A nanobody against a Treponema hydrolase, step by step

The starting design was a 123-residue nanobody, modelled against a helix and the adjoining loop of L-2-amino-thiazoline-4-carboxylic acid hydrolase from an unclassified Treponema. Every structure and outcome here came from computation, and none was measured.

Target sequence: MANIVNVPSIKEEKIDLARMCIEHRATWMALTYEEMEKAGMDAEKITRAAVKRCGNIHGLGIKARCSDPSDVTVFNEVFLFEDGKKNFEINVTDVDKKHLNAEFHYCALVAAWQKLGLSKEKIELFCDIAMDGDRGIAESMGLKFELGDTISHGCATCKLEFRK

Starting nanobody: QVQLVESGGGLVQAGGSLRLSCAASGANIIVLDWTWFRQAPGKEREFVAAVERFSSSPTYLPSVKGRFTISRDNAKNTVYLQMSSLKPEDTAVYYCGGVVINRDNIADSKLYWGQGTQVTVSS

Folding the sequences together gives this model.
């Protein structure tokens, strides 16, 4: 059972502020999830639907700014803009007109869930639920999304792919 | 259903100014993101400017940055493009686009486009 290792290497005031906001929304998600469970609701189904719907809206916004929405290199430029990549310490490992591969080296969502003392199993679940945002983005762009390794499973990075 | 309608286009001399408007109409809608594109005859369409739902900083095509200003009026469901220091190269049909949320049915939420307004900059 691999331990979660999630250590940031970038220390900048605006990145620290952005990460605080990311941790705050992660905390809201976790507490809302818990309240849904206490109410006897299907917390996973409801949370996944909400996260994916947010991703669908986000993806429409990205599409609105793509000069050519069928070109994944344009998607990469809009979605993974330079300053935004610092929040999750993202490295684009490969990109062309048909696909984008990226590695996230830090996850502020996981950091928040670790601070809340959630079990490893719960953090793994919440990480996958958060990826419904990326699945929603992909859906709005007409792309397929694949999730490989994740930090929540004890891997060094999260590996994401968007492809035609 | 949802309609986006541009106005404010016309003929202007180089160095002049124009203000484009685009209004969204429809029942129970919210426009989150606005965008402007342009297309000159025989050219591919080109991104001009956008303002996002969660950003305080608009995005601009580099060649128009400093000359064009995008702004929005949420109460009127309207976006504006203030164009100044216009050049003949800015001649195009300008299209607005909007990411529109239909609060009654998310499946109807999508990116909508207007029919365009002509901007002609004479030398």
């Amino acid at each position: 059972m691999a331990n979660i290792v999630n250590v940031p290497s970038i220390k900048e005031e605006k990145i620290d502020l952005a990460r605080m906001c990311i941790e705050h929304r992660a905390t809201w998600m976790a507490l809302t999830y818990e309240e849904m469970e206490k109410a006897g609701m299907d917390a996973e189904k409801i949370t996944r639907a909400a996260v994916k719907r947010c991703g669908n809206i986000h993806g429409l916004g990205i599409k609105a700014r793509c000069s050519d929405p069928s070109d994944v290199t344009v998607f990469n430029e809009v979605f993974l803009f330079e300053d935004g990549k610092k929040n999750f310490e993202i490295n684009v490992t490969d990109v062309d007109k048909k696909h984008l591969n990226a590695e996230f080296h830090y996850c502020a969502l996981v950091a928040a869930w670790q601070k809340l003392g959630l079990s490893k199993e719960k953090i793994e679940l919440f990480c996958d639920i958060a990826m419904d945002g990326d699945r929603g983005i992909a859906e709005s762009m007409g792309l397929k999304f694949e999730l490989g390794d994740t930090i929540s499973h004890g891997c060094a990075t999260c590996k994401l792919e968007f492809r035609k | 259903q949802v309609q986006l309608v541009e106005s404010g286009g016309g003929l202007v001399q180089a160095g002049g100014s124009l203000r484009l408007s685009c209004a969204a109409s429809g029942a129970n809608i919210i426009v989150l993101d606005w965008t402007w594109f342009r297309q000159a005859p025989g050219k591919e369409r080109e991104f001009v400017a956008a303002v996002e739902r969660f950003s305080s900083s608009p995005t601009y095509l580099p060649s128009v940055k400093g000359r064009f200003t995008i702004s929005r009026d949420n109460a009127k469901n309207t976006v504006y493009l203030q164009m100044s220091s216009l050049k003949p190269e800015d001649t195009a049909v300008y299209y607005c686009g909007g990411v529109v949320i239909n609060r009654d049915n998310i499946a109807d939420s999508k990116l909508y486009w207007g029919q365009g307004t002509q901007v002609t900059v004479s030398s």

Residues are numbered sequentially along each chain, without an antibody numbering scheme. The nanobody's CDR3 loop ran along the helix, placing I106 against target R53, I101 against target I57, V99 against target L60, and L111 against target K63 and A64. In CDR1, T35 rested on target A64 and hydrogen-bonded to its backbone.

Target R65 was met by framework F47 and by A50 and E52 of CDR2, with E52 forming a salt bridge. The nanobody's own R53, also in CDR2, lay against target I57, and framework F37 reached target S67 in the loop.

The first step made the mutations I30S and S57R, and scored above the starting design. Neither position, in CDR1 and CDR2 respectively, held a consistent contact with the target before or after, so the contacts did not explain the gain. This design became the reference, the running best on which further mutations were made and against which they were judged.

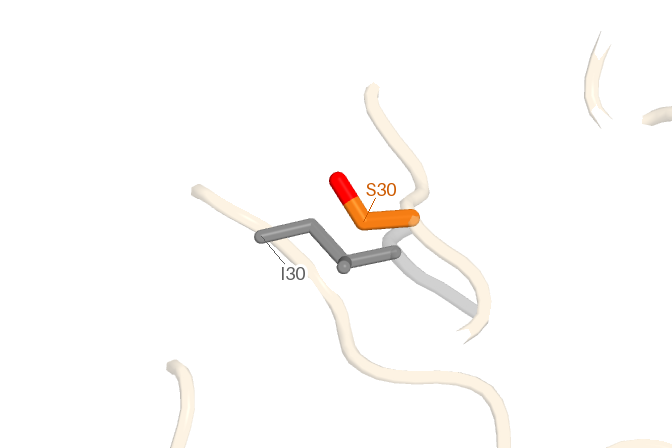
I30S, with the old side chain gray and the new one orange; target residues, blue in these close-ups, were too distant to draw here. Here and below, any dashes link polar atoms that lie close in one sampled model; a bond that most other predictions lack is treated as absent in the text.

Step 2 combined R53F, I106L and S109V and was predicted to improve binding. In CDR2, phenylalanine settled against target I57, which arginine had only grazed. In CDR3, valine turned serine's faint contacts with target I57 and L60 into proper packing, while position 106 stayed marginal. Covering these hydrophobic residues with nonpolar side chains probably helped, though no mutation was isolated. All three were carried forward.

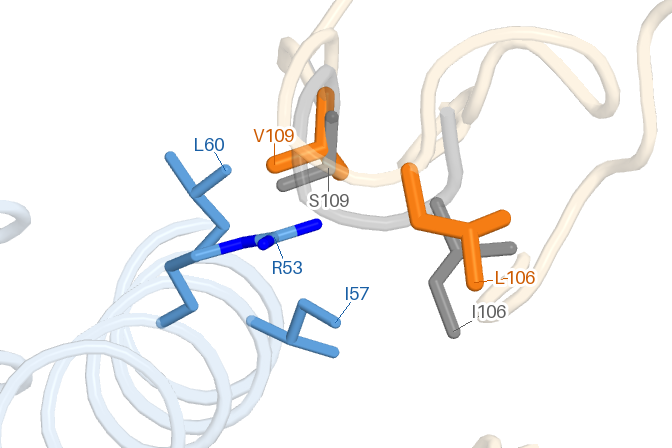
S109V and I106L beside target R53, I57 and L60.

With L32Y, K110R and L111F, step 3 scored far below the reference. L32 in CDR1 had rested on target I57, K110 had brushed target L60, and L111 had fitted against target K63 and A64. The variant could not be placed reliably on the target, so crowding by the two new rings was only a possible explanation.

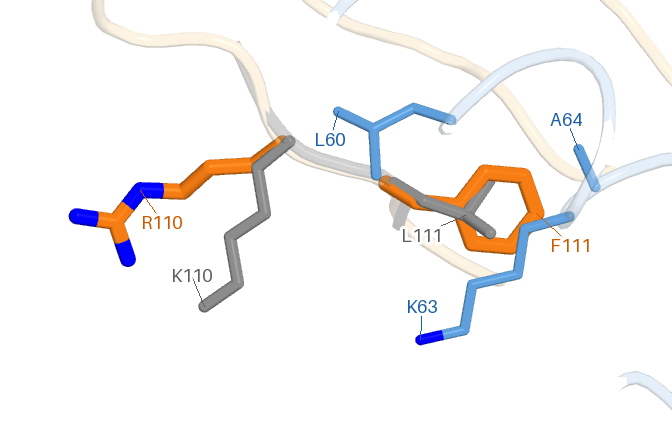
L111F and K110R with target L60, K63 and A64.

Step 4, D33Y with L111N, was predicted to bind much worse. The CDR1 tyrosine made fuller contact with target G61, but asparagine gave up leucine's packing against target K63 and A64 and only skimmed L60 and A64. Binder T35 lost its hydrogen bond, although F37 gained contact with target A64. A polar amide may have been a poor substitute for leucine's nonpolar surface.

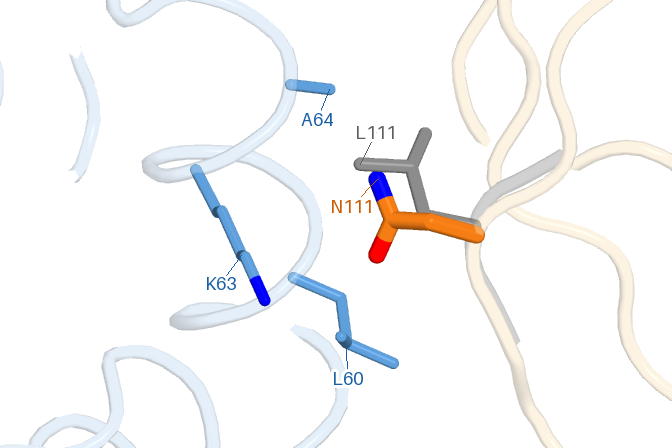
L111N near target L60, K63 and A64.

E52D and V99T, in step 5, scored far below the reference. Aspartate kept the salt bridge to target R65, and threonine still lay against target L60. Elsewhere, binder F37 and W113 gained contact with target A64, and binder F54 with target C54, while T35 lost its hydrogen bond and F53 left target I57. These modest chemical changes appeared to shift how the whole nanobody sat.

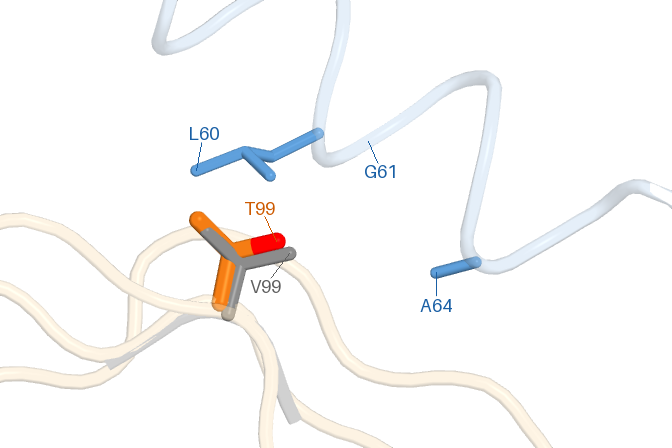
V99T alongside target L60, G61 and A64.

Step 6 introduced L32Y, A107I and L111V, which were predicted to impair binding severely. The original residues had spanned the helix, with A107 on target R53, L32 on target I57, and L111 on target K63 and A64. No dependable arrangement of the complex emerged, leaving it unclear which replacement mattered most.

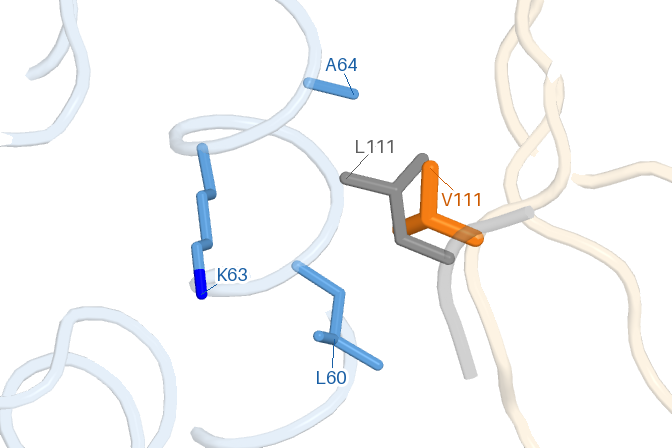
L111V with target L60, K63 and A64.

In step 7, L32M, F53L and L111F gave a design predicted to bind far worse. Binder L32 and F53 had shared target I57, while L111 covered target K63 and A64. Every replacement was hydrophobic, yet the nanobody's placement became uncertain, suggesting that this surface needed particular shapes as well as nonpolar chemistry.

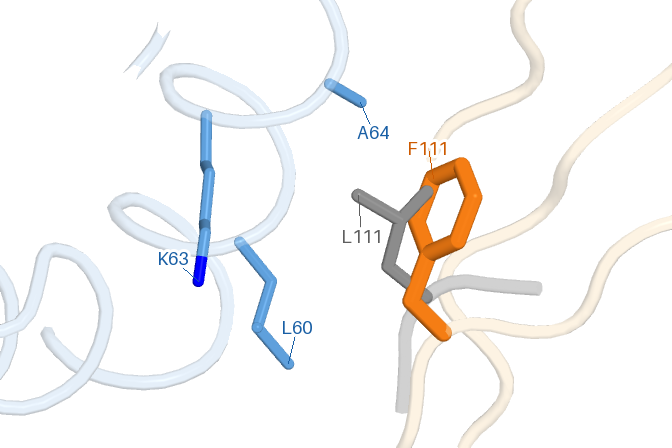
L111F next to target L60, K63 and A64.

Step 8 paired L106F with V109E and scored below the reference. Glutamate retained the packing against target I57 and L60 and added a salt bridge to target R53, while phenylalanine lost leucine's light touch on that arginine. The cost of stripping water from a charge beside hydrophobic residues may have outweighed the new bridge, though L106F could also have contributed.

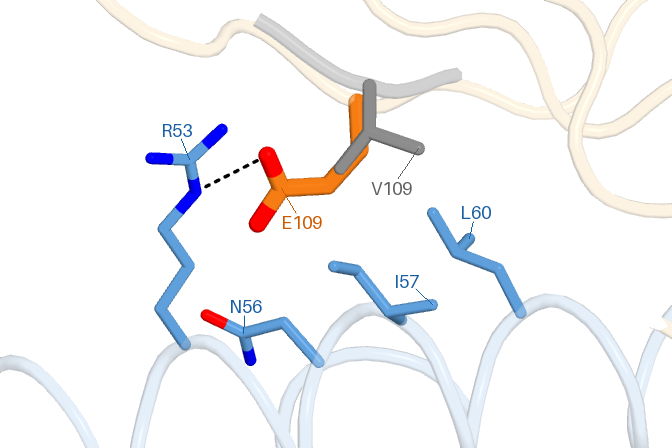
V109E among target R53, N56, I57 and L60.

F53Q, I101V and L111W followed in step 9 and scored far below the reference. Binder F53 had lain against target I57, which I101 by then only grazed, and L111 had met target K63 and A64. The new complex was too uncertain to read. Losing a ring at one spot and adding a bulky one at another could both have disturbed the fit.

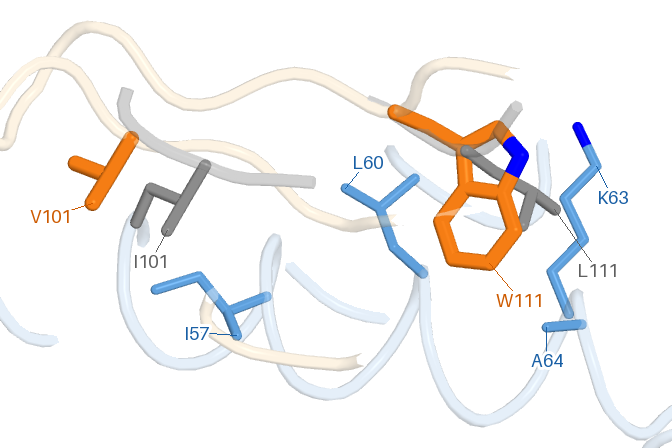
L111W and I101V with target I57, L60, K63 and A64.

Step 10 made F54G, L106Y and L111I, and was predicted to impair binding greatly. Glycine removed a CDR2 contact with target H58, and tyrosine remained at the fringe of target R53. Isoleucine kept target K63 and A64 and added L60, but binder T35 lost its hydrogen bond and F53 came off target I57. Preserving local packing at position 111 was not enough.

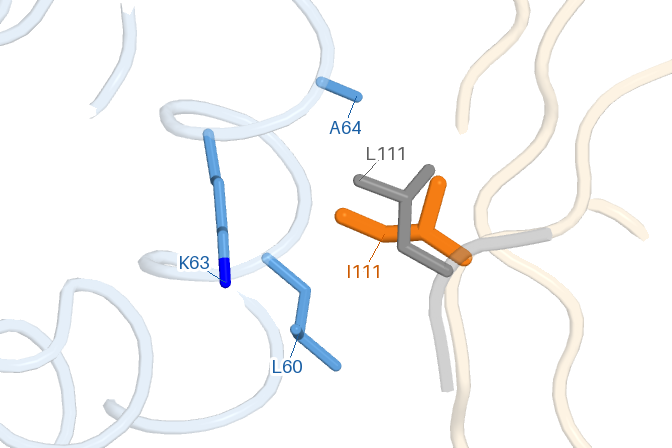
L111I beside target L60, K63 and A64.

Step 11, comprising S55G, P58T and N105D, was predicted to bind better. None of these positions contacted the target consistently, before or after. However, binder D33 now packed against target G61, and binder R57 reached target F81, despite coming near the like charge of target R65. Adding a glycine and removing a proline may have let CDR2 settle differently. All three mutations joined the reference.

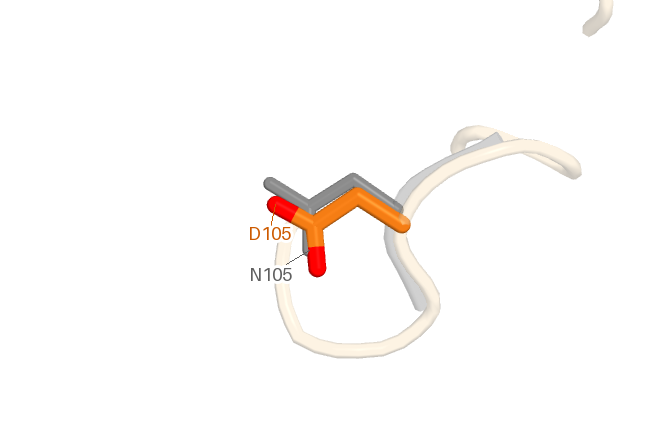
N105D, with no target residue near enough to draw.

A107P and L111V put step 12 far below the new reference. Proline maintained the contact with target R53, but the shorter valine met target L60 instead of K63 and A64. Binder F53 and F54 both left target I57. A new salt bridge from binder D33 to target R65 apparently could not make up for the lost packing.

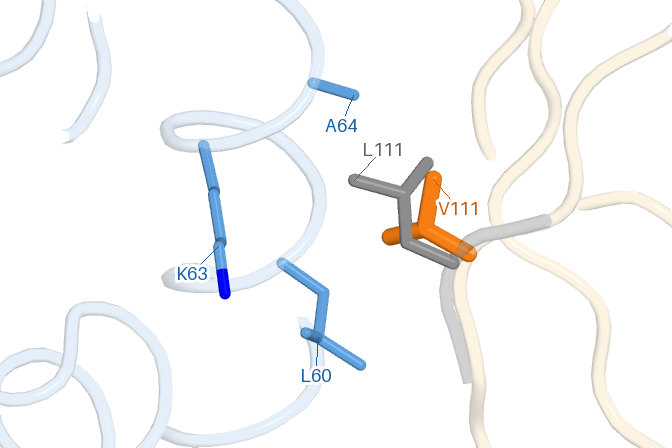
L111V near target L60, K63 and A64.

Step 13 brought F53I, R57N and L106N, with much worse predicted binding. Isoleucine failed to keep the ring's contact with target I57. Asparagine at binder position 57 removed the charge repulsion with target R65 but also lost target F81, and position 106 stayed peripheral. Binder D33 and A107 came away from target G61 and R53 respectively, so a broad loss of packing was the likely cause.

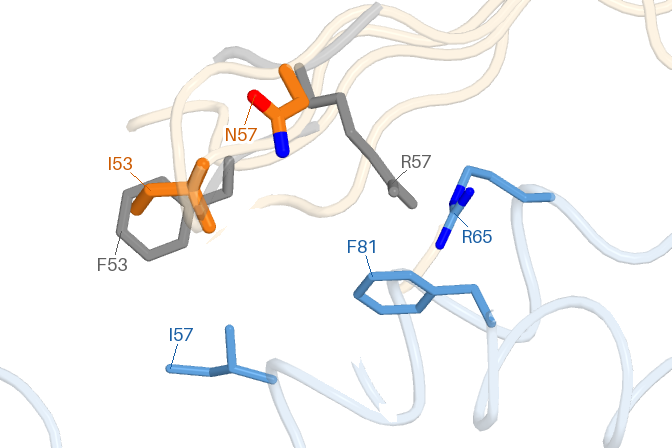
R57N and F53I with target I57, R65 and F81.

The CDR3 mutations V99I, L106I and L111R of step 14 scored far below the reference. V99 had covered target L60, L106 had brushed target R53, and L111 had lain against target K63 and A64. Arginine could have been repelled by that lysine, but without a reliable model of the complex this remained a guess.

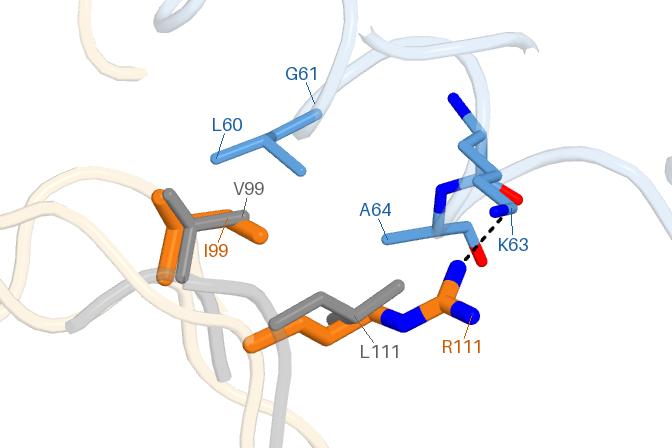
L111R and V99I alongside target L60, G61, K63 and A64.

Step 15, N102D with A107G, scored about level with the reference. Position 102 had no lasting target contact in either form. Removing alanine's methyl group loosened the packing against target R53, while binder D105 gained a salt bridge to that arginine. The two effects may have cancelled, and the reference was left unchanged.

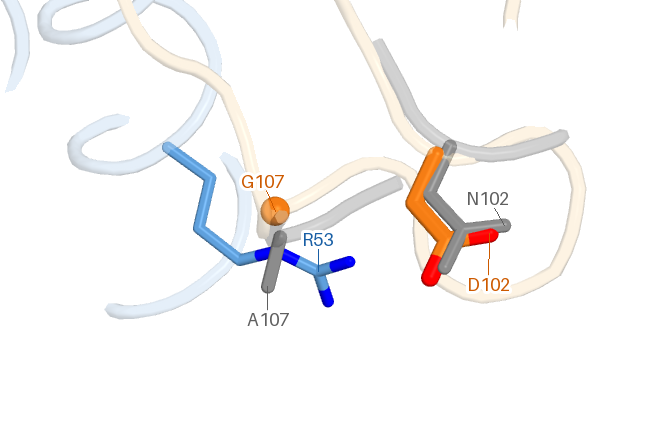
A107G and N102D with target R53.

In step 16, D33S, A50E and E52V were predicted to impair binding sharply. The salt bridge to target R65 passed from binder position 52 to 50, and valine made no consistent contact. Serine only skimmed target G61, binder T35 lost its hydrogen bond, and F54 left target I57. Although binder R57 no longer sat near target R65, the relocated bridge did not seem to support the same fit.

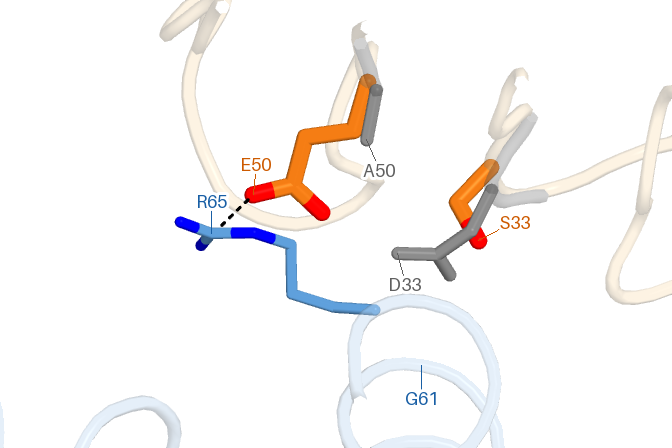
A50E and D33S beside target G61 and R65.

Step 17 combined L106I, V109P and L111W and scored far below the reference. Isoleucine grazed target I57, and proline kept target I57 and L60 while adding N56. Tryptophan held target A64 but lost K63. Binder T35 lost its hydrogen bond and F37 left target C66 and S67, though D33 gained a salt bridge to target R65. The large ring may have pushed this end of the interface apart.

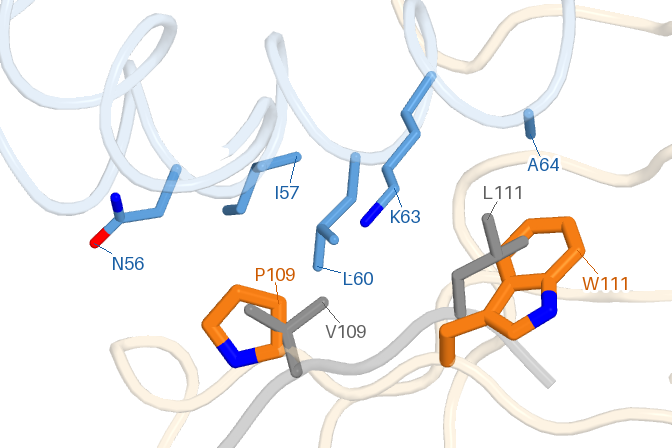
V109P and L111W with target N56, I57, L60, K63 and A64.

The best design overall came from step 11 and carried I30S, R53F, S55G, S57R, P58T, N105D, I106L and S109V. It scored far above the start, and its interface was predicted with confidence.

Final nanobody: QVQLVESGGGLVQAGGSLRLSCAASGANISVLDWTWFRQAPGKEREFVAAVEFFGSRTTYLPSVKGRFTISRDNAKNTVYLQMSSLKPEDTAVYYCGGVVINRDDLADVKLYWGQGTQVTVSS

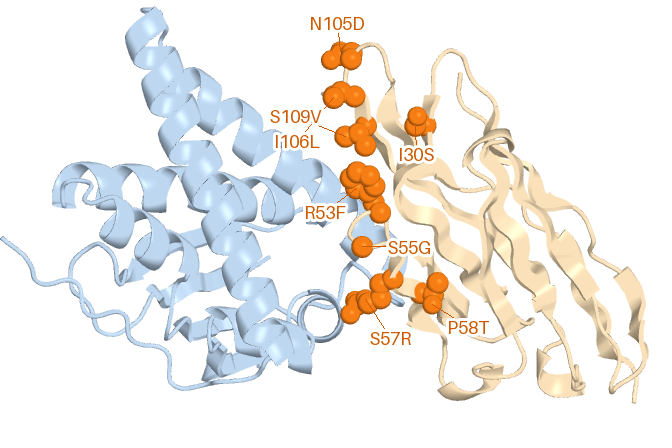
The final complex, with the target pale blue, the nanobody pale orange and the side chains that differ from the start as orange spheres.

Against this target, the predictions favored well-fitted nonpolar cover along the helix: binder L32, F53 and F54 around target I57, V109 across target I57 and L60, and V99 on target L60. They also favored leucine at binder position 111, against target K63 and A64. Every design that replaced it, whether with an aliphatic, aromatic, polar or charged residue, scored far lower, although it was never mutated alone.

Toward the end of the helix, the favored arrangement had binder T35 hydrogen-bonded to the backbone of target A64 and the ring of F37 against the adjoining loop. Every design seen to lose that hydrogen bond fared much worse. Target R65 was best met by a glutamate at binder position 52, supported by the small A50 and aromatic F47, with binder R57 reaching target F81.

The predictions argued against shortening or moving that glutamate, removing the CDR2 rings, or putting a charge at binder position 109, with the caution that each came with other mutations. Extra salt bridges never lifted a design above the reference. What the predictions favored was fuller packing on the helix with the existing polar anchors intact.